# Mutating a nanobody against a rhodanese domain-containing protein

The target is a rhodanese domain-containing protein from Cylindrotheca closterium.

Target sequence, possibly one domain of the protein: MPFASIEDIKTSLENPNTVILDVRTTPEIRMSGKIEVEGHKWYQCACGPFSRDLRLNTDAWDKNAGVIVHCRSGHRSSAAKKILEGRGFENVLDGGGYSKLKKSLGLSEK

Starting nanobody, numbered sequentially along the chain: QVQLVESGGGLVQAGGSLRLSCAASGSTFDIIGEGWYRQAPGKQRELVAAIVFGEEIFYADSVKGRFTLSRDNAKNTVYLQMNSLKPEDTAVYYCNVEEYREYWGQGTQVTVSS

Modelled complex:
């Protein structure tokens, strides 16, 4: 499954309602830090590569806004993307793995 | 609900080895991540090693090459093999499991004497 291009991710981030969804476990985030983009809300909800749902209430989210989903290496974010698309989100971008996404966004250390 | 039973801590000389065990029971089907943290006196609890489905096993830099995390799926048990132990490894070690929330063991003391 292809990851979203960095161009598409940056374009999505022009919308202030675009959110970052980290689907890694709490331990993973404690070890690496999190990808925070100024002006955008950050959410965490752990899932596995074969998860069929997210234990995250998204009912209040704008279904037309972007959701940039990422995990550690890209396997879990594809499952989360499918789940969110099933909830009616039309602009879900699979950002792939933490280290590559952080680097592509020009974020240092953290 | 998930219940965790830890074992294997103790006193060991520097350079020695210990094997920690964490047996999980209860609603274990939905577990996404399992691992070990440690907490030395006066310090924050820090992640040591973790298994997450769909990912390679995760190690803190301070333990890479010395500690090995493994899992016995039939027993729902996670092991931390700790080799080449150093006095700075002295801490209470906690088993941690994540399903939709974190579950913690009661902790097991590891003391490494010089």
């Amino acid at each position: 499954m292809p990851f979203a291009s960095i161009e598409d991710i940056k374009t999505s981030l022009e919308n202030p309602n675009t959110v970052i969804l980290d689907v890694r476990t709490t331990p993973e985030i404690r070890m690496s830090g999190k990808i925070e983009v100024e002006g955008h809300k950050w959410y965490q909800c752990a899932c596995g590569p074969f998860s069929r749902d997210l234990r995250l209430n998204t009912d209040a989210w704008d279904k037309n806004a972007g959701v940039i989903v990422h995990c550690r290496s890209g396997h879990r974010s594809s499952a989360a993307k499918k789940i969110l698309e099933g909830r009616g989100f039309e602009n879900v971008l699979d950002g792939g793995g933490y280290s590559k996404l952080k680097k592509s966004l020009g974020l240092s250390e953290k | 609900q998930v219940q965790l039973v830890e074992s294997g801590g103790g006193l060991v000389q520097a350079g020695g080895s210990l094997r920690l065990s964490c047996a999980a029971s209860g609603s274990t089907f939905d577990i996404i991540g399992e691992g070990w943290y440690r907490q030395a006196p006066g310090k924050q609890r820090e992640l040591v090693a973790a298994i997450v489905f769909g990912e390679e096993i995760f190690y803190a830099d301070s333990v890479k090459g010395r500690f090995t995390l493994s899992r016995d799926n039939a027993k729902n048990t996670v092991y931390l093999q700790m080799n080449s132990l150093k006095p700075e490894d002295t801490a209470v070690y906690y088993c941690n499991v994540e399903e939709y929330r974190e579950y913690w063991g009661q902790g097991t003391q590891v003391t490494v004497s010089s």

All structures and binding effects here are model predictions, and experiments might show otherwise.

## Step 1: Position 98

Given the nanobody mutation glutamate 98 to aspartate in CDR3, the variant is expected to fall short of the template, the best design so far, which here is the starting nanobody. The charge stays while the side chain shortens. Neither design has a reliable pose, so no contact explains the difference.

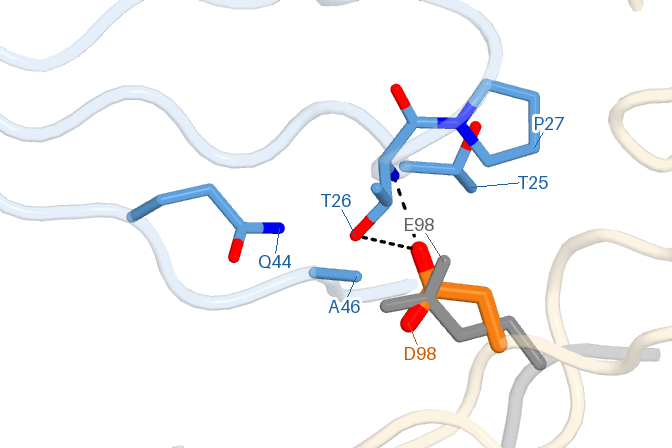
Glutamate 98 to aspartate, with the old side chain gray, the new one orange, and target Thr25, Thr26, Pro27, Gln44 and Ala46 blue. Only one of the repeated predictions is pictured each time, with dashes for its possible hydrogen bonds; a bond that most other predictions lack is treated as absent in the text.

## Step 2: Position 33

With glycine 33 to isoleucine in CDR1, the target is predicted to be engaged less well than by the template. A branched side chain adds bulk and restricts the backbone, but the pose is too uncertain to show whether either matters.

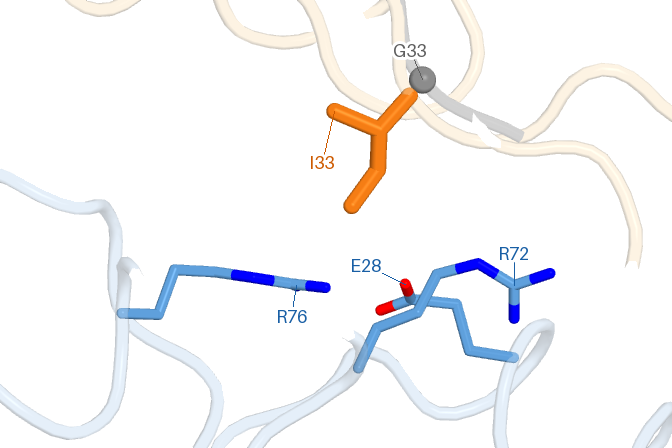
Glycine 33 to isoleucine, with the old binder overlaid on the new pose, and target Glu28, Arg72 and Arg76.

## Step 3: Position 55

Glutamate 55 to histidine in CDR2: predicted binding deteriorates versus the template. A negative charge gives way to a mostly neutral ring, and the nanobody's placement remains unresolved.

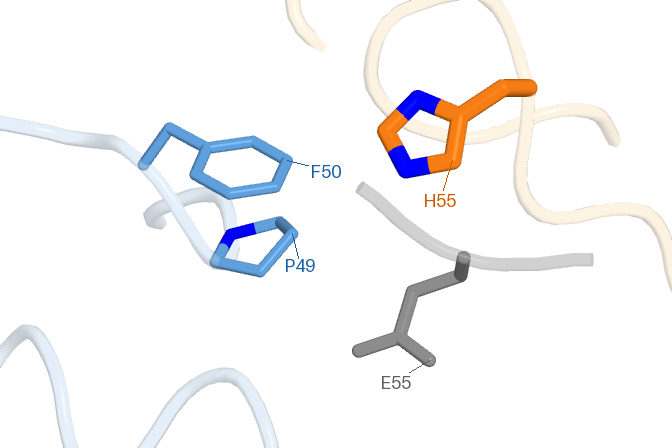
Glutamate 55 to histidine, with the old binder overlaid on the new pose, and target Pro49 and Phe50.

## Step 4: Positions 53, 99 and 100

Given phenylalanine 53 to leucine in CDR2, plus glutamate 99 to isoleucine and tyrosine 100 to asparagine in CDR3, the variant is expected to trail the template. Two aromatic rings and a charge disappear together, with no dependable pose to separate their effects.

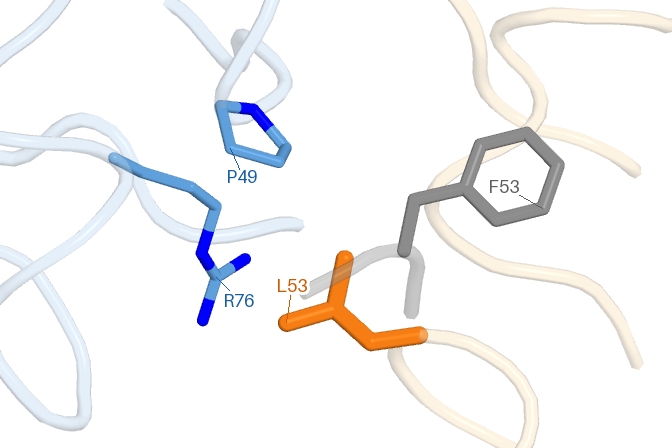
Phenylalanine 53 to leucine, with target Pro49 and Arg76.

## Step 5: Positions 53, 54 and 96

With phenylalanine 53 to tyrosine and glycine 54 to leucine in CDR2, and asparagine 96 to leucine in CDR3, modelled engagement is poorer than the template's. Losing glycine could strain the CDR2 turn, though this unsettled model cannot single out a cause.

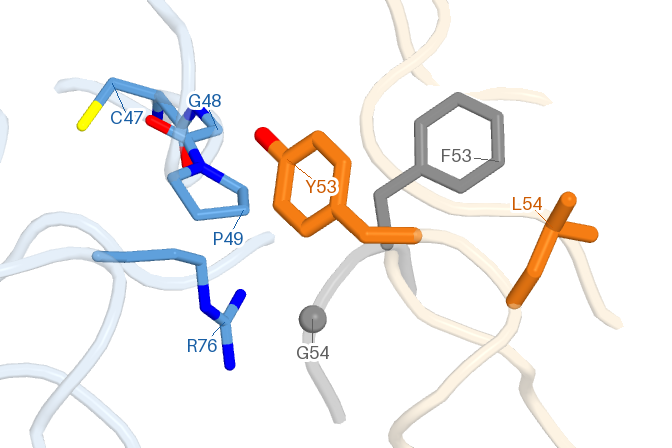
Phenylalanine 53 to tyrosine and glycine 54 to leucine, with target Cys47, Gly48, Pro49 and Arg76.

## Step 6: Positions 54, 58 and 102

Glycine 54 to leucine and phenylalanine 58 to lysine in CDR2, with glutamate 102 to aspartate in CDR3: computed binding declines, again without a trustworthy pose. Leu54 has now appeared in two losing combinations, but never alone.

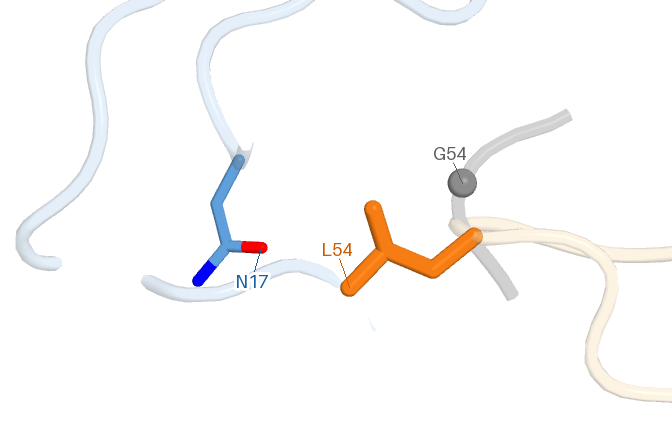
Glycine 54 to leucine, with the old binder overlaid on the new pose, and target Asn17.

## Step 7: Position 100

Given tyrosine 100 to lysine in CDR3, the variant is expected to bind less well than the template. A flat aromatic surface becomes a flexible positive chain, whose partners cannot be reliably identified.

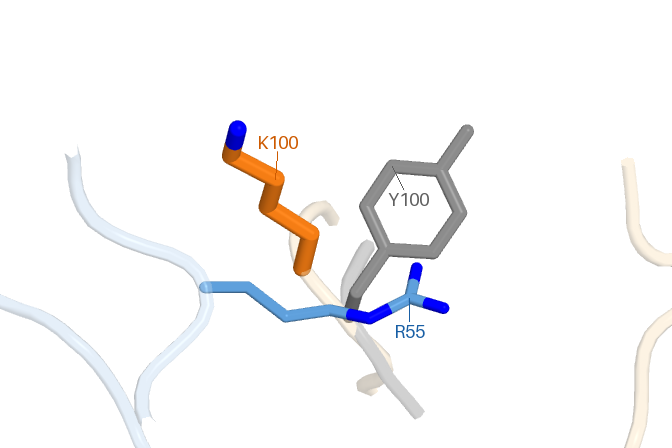
Tyrosine 100 to lysine, with target Arg55.

## Step 8: Positions 56, 58 and 98

With glutamate 56 to asparagine and phenylalanine 58 to leucine in CDR2, and glutamate 98 to tryptophan in CDR3, predicted engagement is weaker. The set removes two negative charges and yields no clear binding mode to interpret.

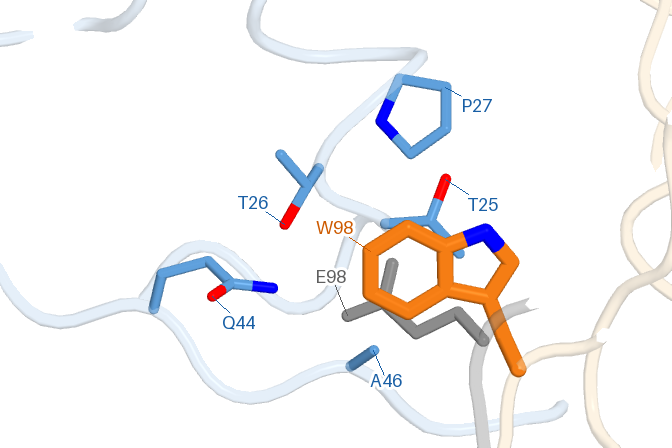
Glutamate 98 to tryptophan, with target Thr25, Thr26, Pro27, Gln44 and Ala46.

## Step 9: Position 32

Isoleucine 32 to tyrosine in CDR1: modelled binding drops. The larger ring brings no settled pose, and the starting nanobody remains the template.

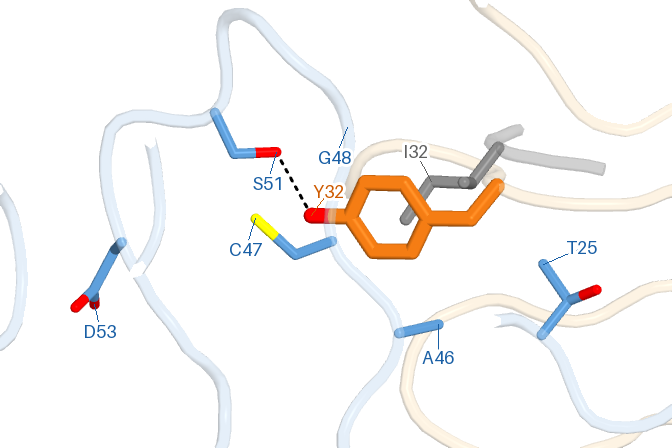
Isoleucine 32 to tyrosine, with target Thr25, Ala46, Cys47, Gly48, Ser51 and Asp53.

## Step 10: Positions 52, 58 and 99

Given valine 52 to isoleucine and phenylalanine 58 to leucine in CDR2, plus glutamate 99 to lysine in CDR3, the variant is expected to surpass the template. It becomes the new template, carrying all three mutations forward.

A credible pose now emerges. Nanobody Ile52 rests against the target's loop residue Thr25 and helical Glu28, while nanobody Leu58 lies against Glu28 and Met31 of that helix. Aliphatic side chains plausibly suit the methionine and the nonpolar parts of threonine and glutamate. Lys99 has no consistent partner on the target.

No single mutation can take the credit. Leu58 also featured in the losing combination of step 8, so its presence does not guarantee a gain.

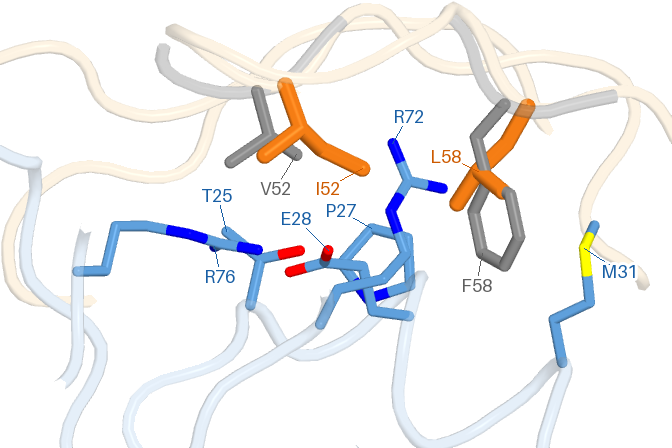
Valine 52 to isoleucine and phenylalanine 58 to leucine, with target Thr25, Pro27, Glu28, Met31, Arg72 and Arg76.

## Step 11: Position 98

With glutamate 98 to aspartate in this new background, the target is predicted to be engaged far less well. In the template, this CDR3 glutamate nestles against target Thr25 and Thr26, hydrogen bonding to both the backbone and side chain of Thr26. With aspartate, the pose becomes unreliable.

Backbone NH groups at the start of a helix are good partners for a carboxylate, and aspartate may be too short to reach. Since the charge is unchanged, geometry seems to matter here.

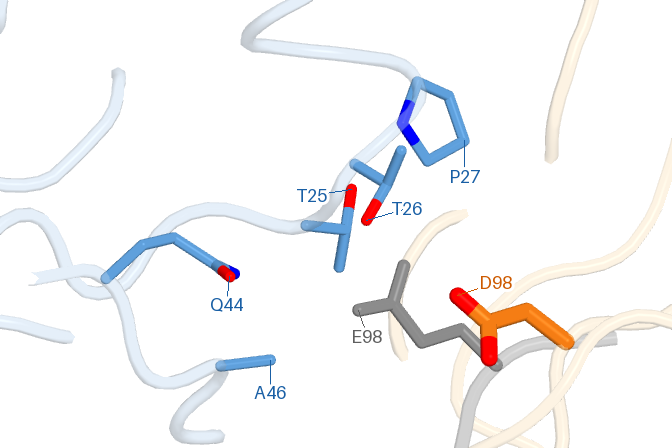
Glutamate 98 to aspartate, with target Thr25, Thr26, Pro27, Gln44 and Ala46.

## Step 12: Position 102

Glutamate 102 to arginine in CDR3: predicted binding deteriorates sharply versus the template. Glu102 touches target Thr26 and forms a salt bridge with target Arg30, whereas the arginine variant has no dependable pose. Reversing the charge probably turns that attraction into repulsion.

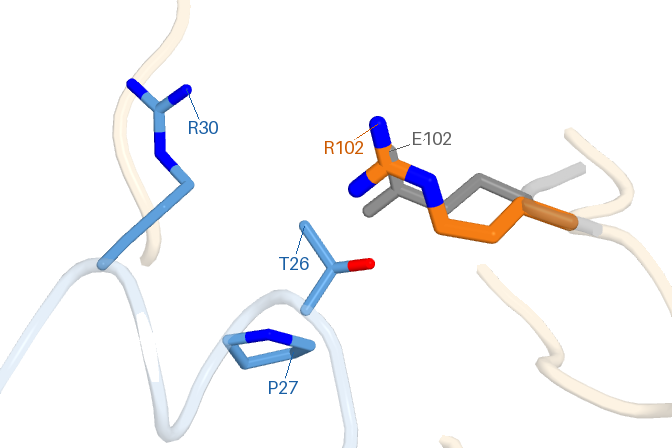
Glutamate 102 to arginine, with target Thr26, Pro27 and Arg30.

## Step 13: Position 102

Given glutamate 102 to leucine, the variant is expected to fall short of the template. Leucine could in principle still lie against target Thr26, but it cannot pair with Arg30, and the pose is again uncertain. The loss is smaller than with arginine, consistent with removing an attraction without adding a repulsion. Glu102 stays.

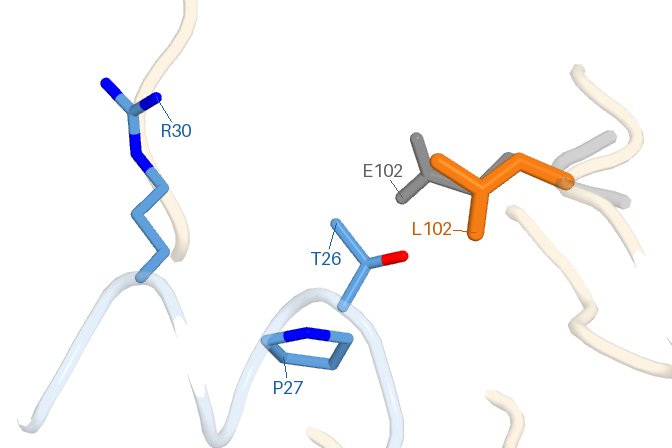
Glutamate 102 to leucine, with target Thr26, Pro27 and Arg30.

## Step 14: Position 52

With isoleucine 52 to glutamate in CDR2, modelled engagement is much worse than the template's. Ile52 sits against target Thr25 and Glu28, while the glutamate variant cannot be placed with confidence. Burying a carboxylate beside the target's own Glu28 would likely cost both hydration and charge repulsion.

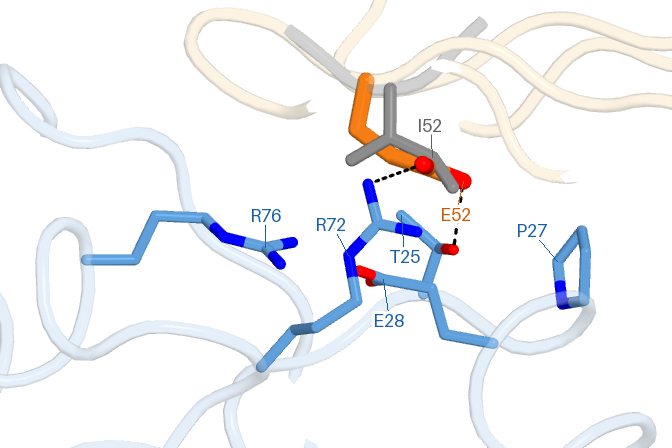
Isoleucine 52 to glutamate, with target Thr25, Pro27, Glu28, Arg72 and Arg76.

## Step 15: Position 32

Isoleucine 32 to lysine in CDR1: predicted binding improves, and the variant becomes the template. Ile32 leans on target loop residues Ala46 and Cys47. Lys32 instead hydrogen bonds to the backbone of Ala46, whose carbonyl suits a long, flexible donor.

Other contacts shift too. Nanobody Ala50 and Ile52 gain contact with target Pro27, and nanobody Phe53 with target Thr25, while framework Tyr37 leaves Pro27. Nanobody Glu55 loses its contact with target Arg72 but also escapes the like charge of target Glu28. The gain may reflect this reseating as much as the new bond.

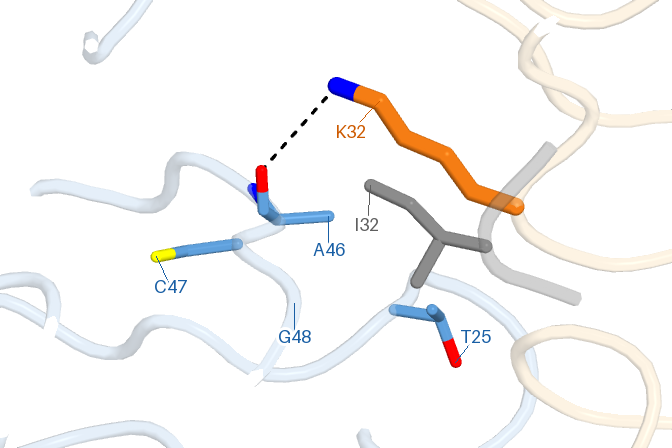
Isoleucine 32 to lysine, with target Thr25, Ala46, Cys47 and Gly48.

## Step 16: Position 33

Given glycine 33 to serine in CDR1, the variant is expected to surpass the template by a wide margin, and the mutation is kept. Glycine makes no lasting target contact, whereas Ser33 fits against target Thr25 and Pro27. Nanobody Leu58 also picks up the contact with target Met31 seen in step 10.

Serine may fill a small gap. The bulkier isoleucine of step 2 fares poorly, which would fit a tight space, although that test uses a different background.

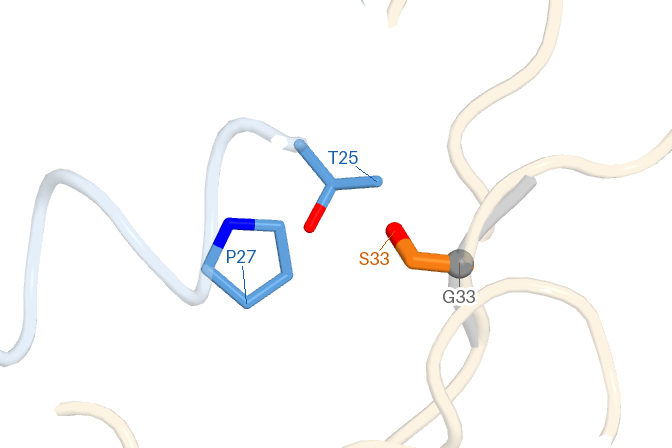
Glycine 33 to serine, with target Thr25 and Pro27.

## The resulting design

The best design overall carries the mutations to Lys32, Ser33, Ile52, Leu58 and Lys99. It is predicted to bind far better than the starting nanobody, with moderate confidence in the interface.

Final sequence: QVQLVESGGGLVQAGGSLRLSCAASGSTFDIKSEGWYRQAPGKQRELVAAIIFGEEILYADSVKGRFTLSRDNAKNTVYLQMNSLKPEDTAVYYCNVEKYREYWGQGTQVTVSS

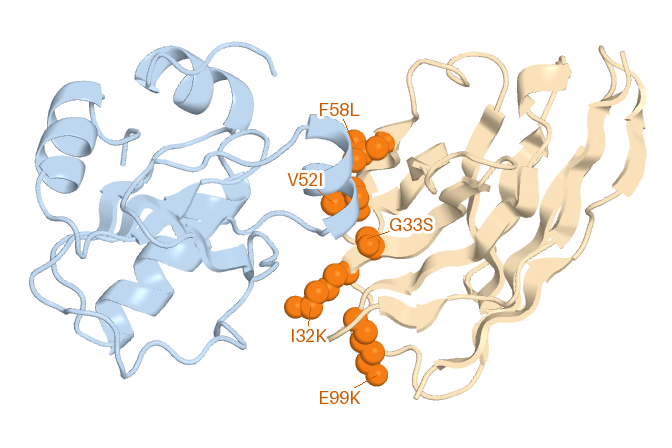
The whole final complex, with the target pale blue, the binder pale orange, and side chains that differ from the start as orange spheres.

## What the target wants from a binder

The predictions favor close packing around target Thr25 and the helix running from Thr26 to Met31. On the nanobody, that means a small side chain at 33 and aliphatic ones at 52 and 58, supported by Ala50 and framework Leu47.

They also favor well-placed polar partners: a full-length glutamate at 98 for target Thr26, a glutamate at 102 for target Arg30, and a lysine at 32 for the target's Ala46 backbone.

Further contacts are modelled but less well tested. Nanobody Tyr37 hydrogen bonds to target Arg30, Glu56 forms a salt bridge with target Arg72, and Tyr100 lies against target Arg55. Nanobody Phe53 covers target Thr25, Arg76 and the loop from Ala46 to Gly48.

The predictions most clearly disfavor shortening Glu98, neutralizing or reversing the charge at 102, and placing an acid at 52. More tentatively, they advise against tyrosine at 32 and bulk at 33.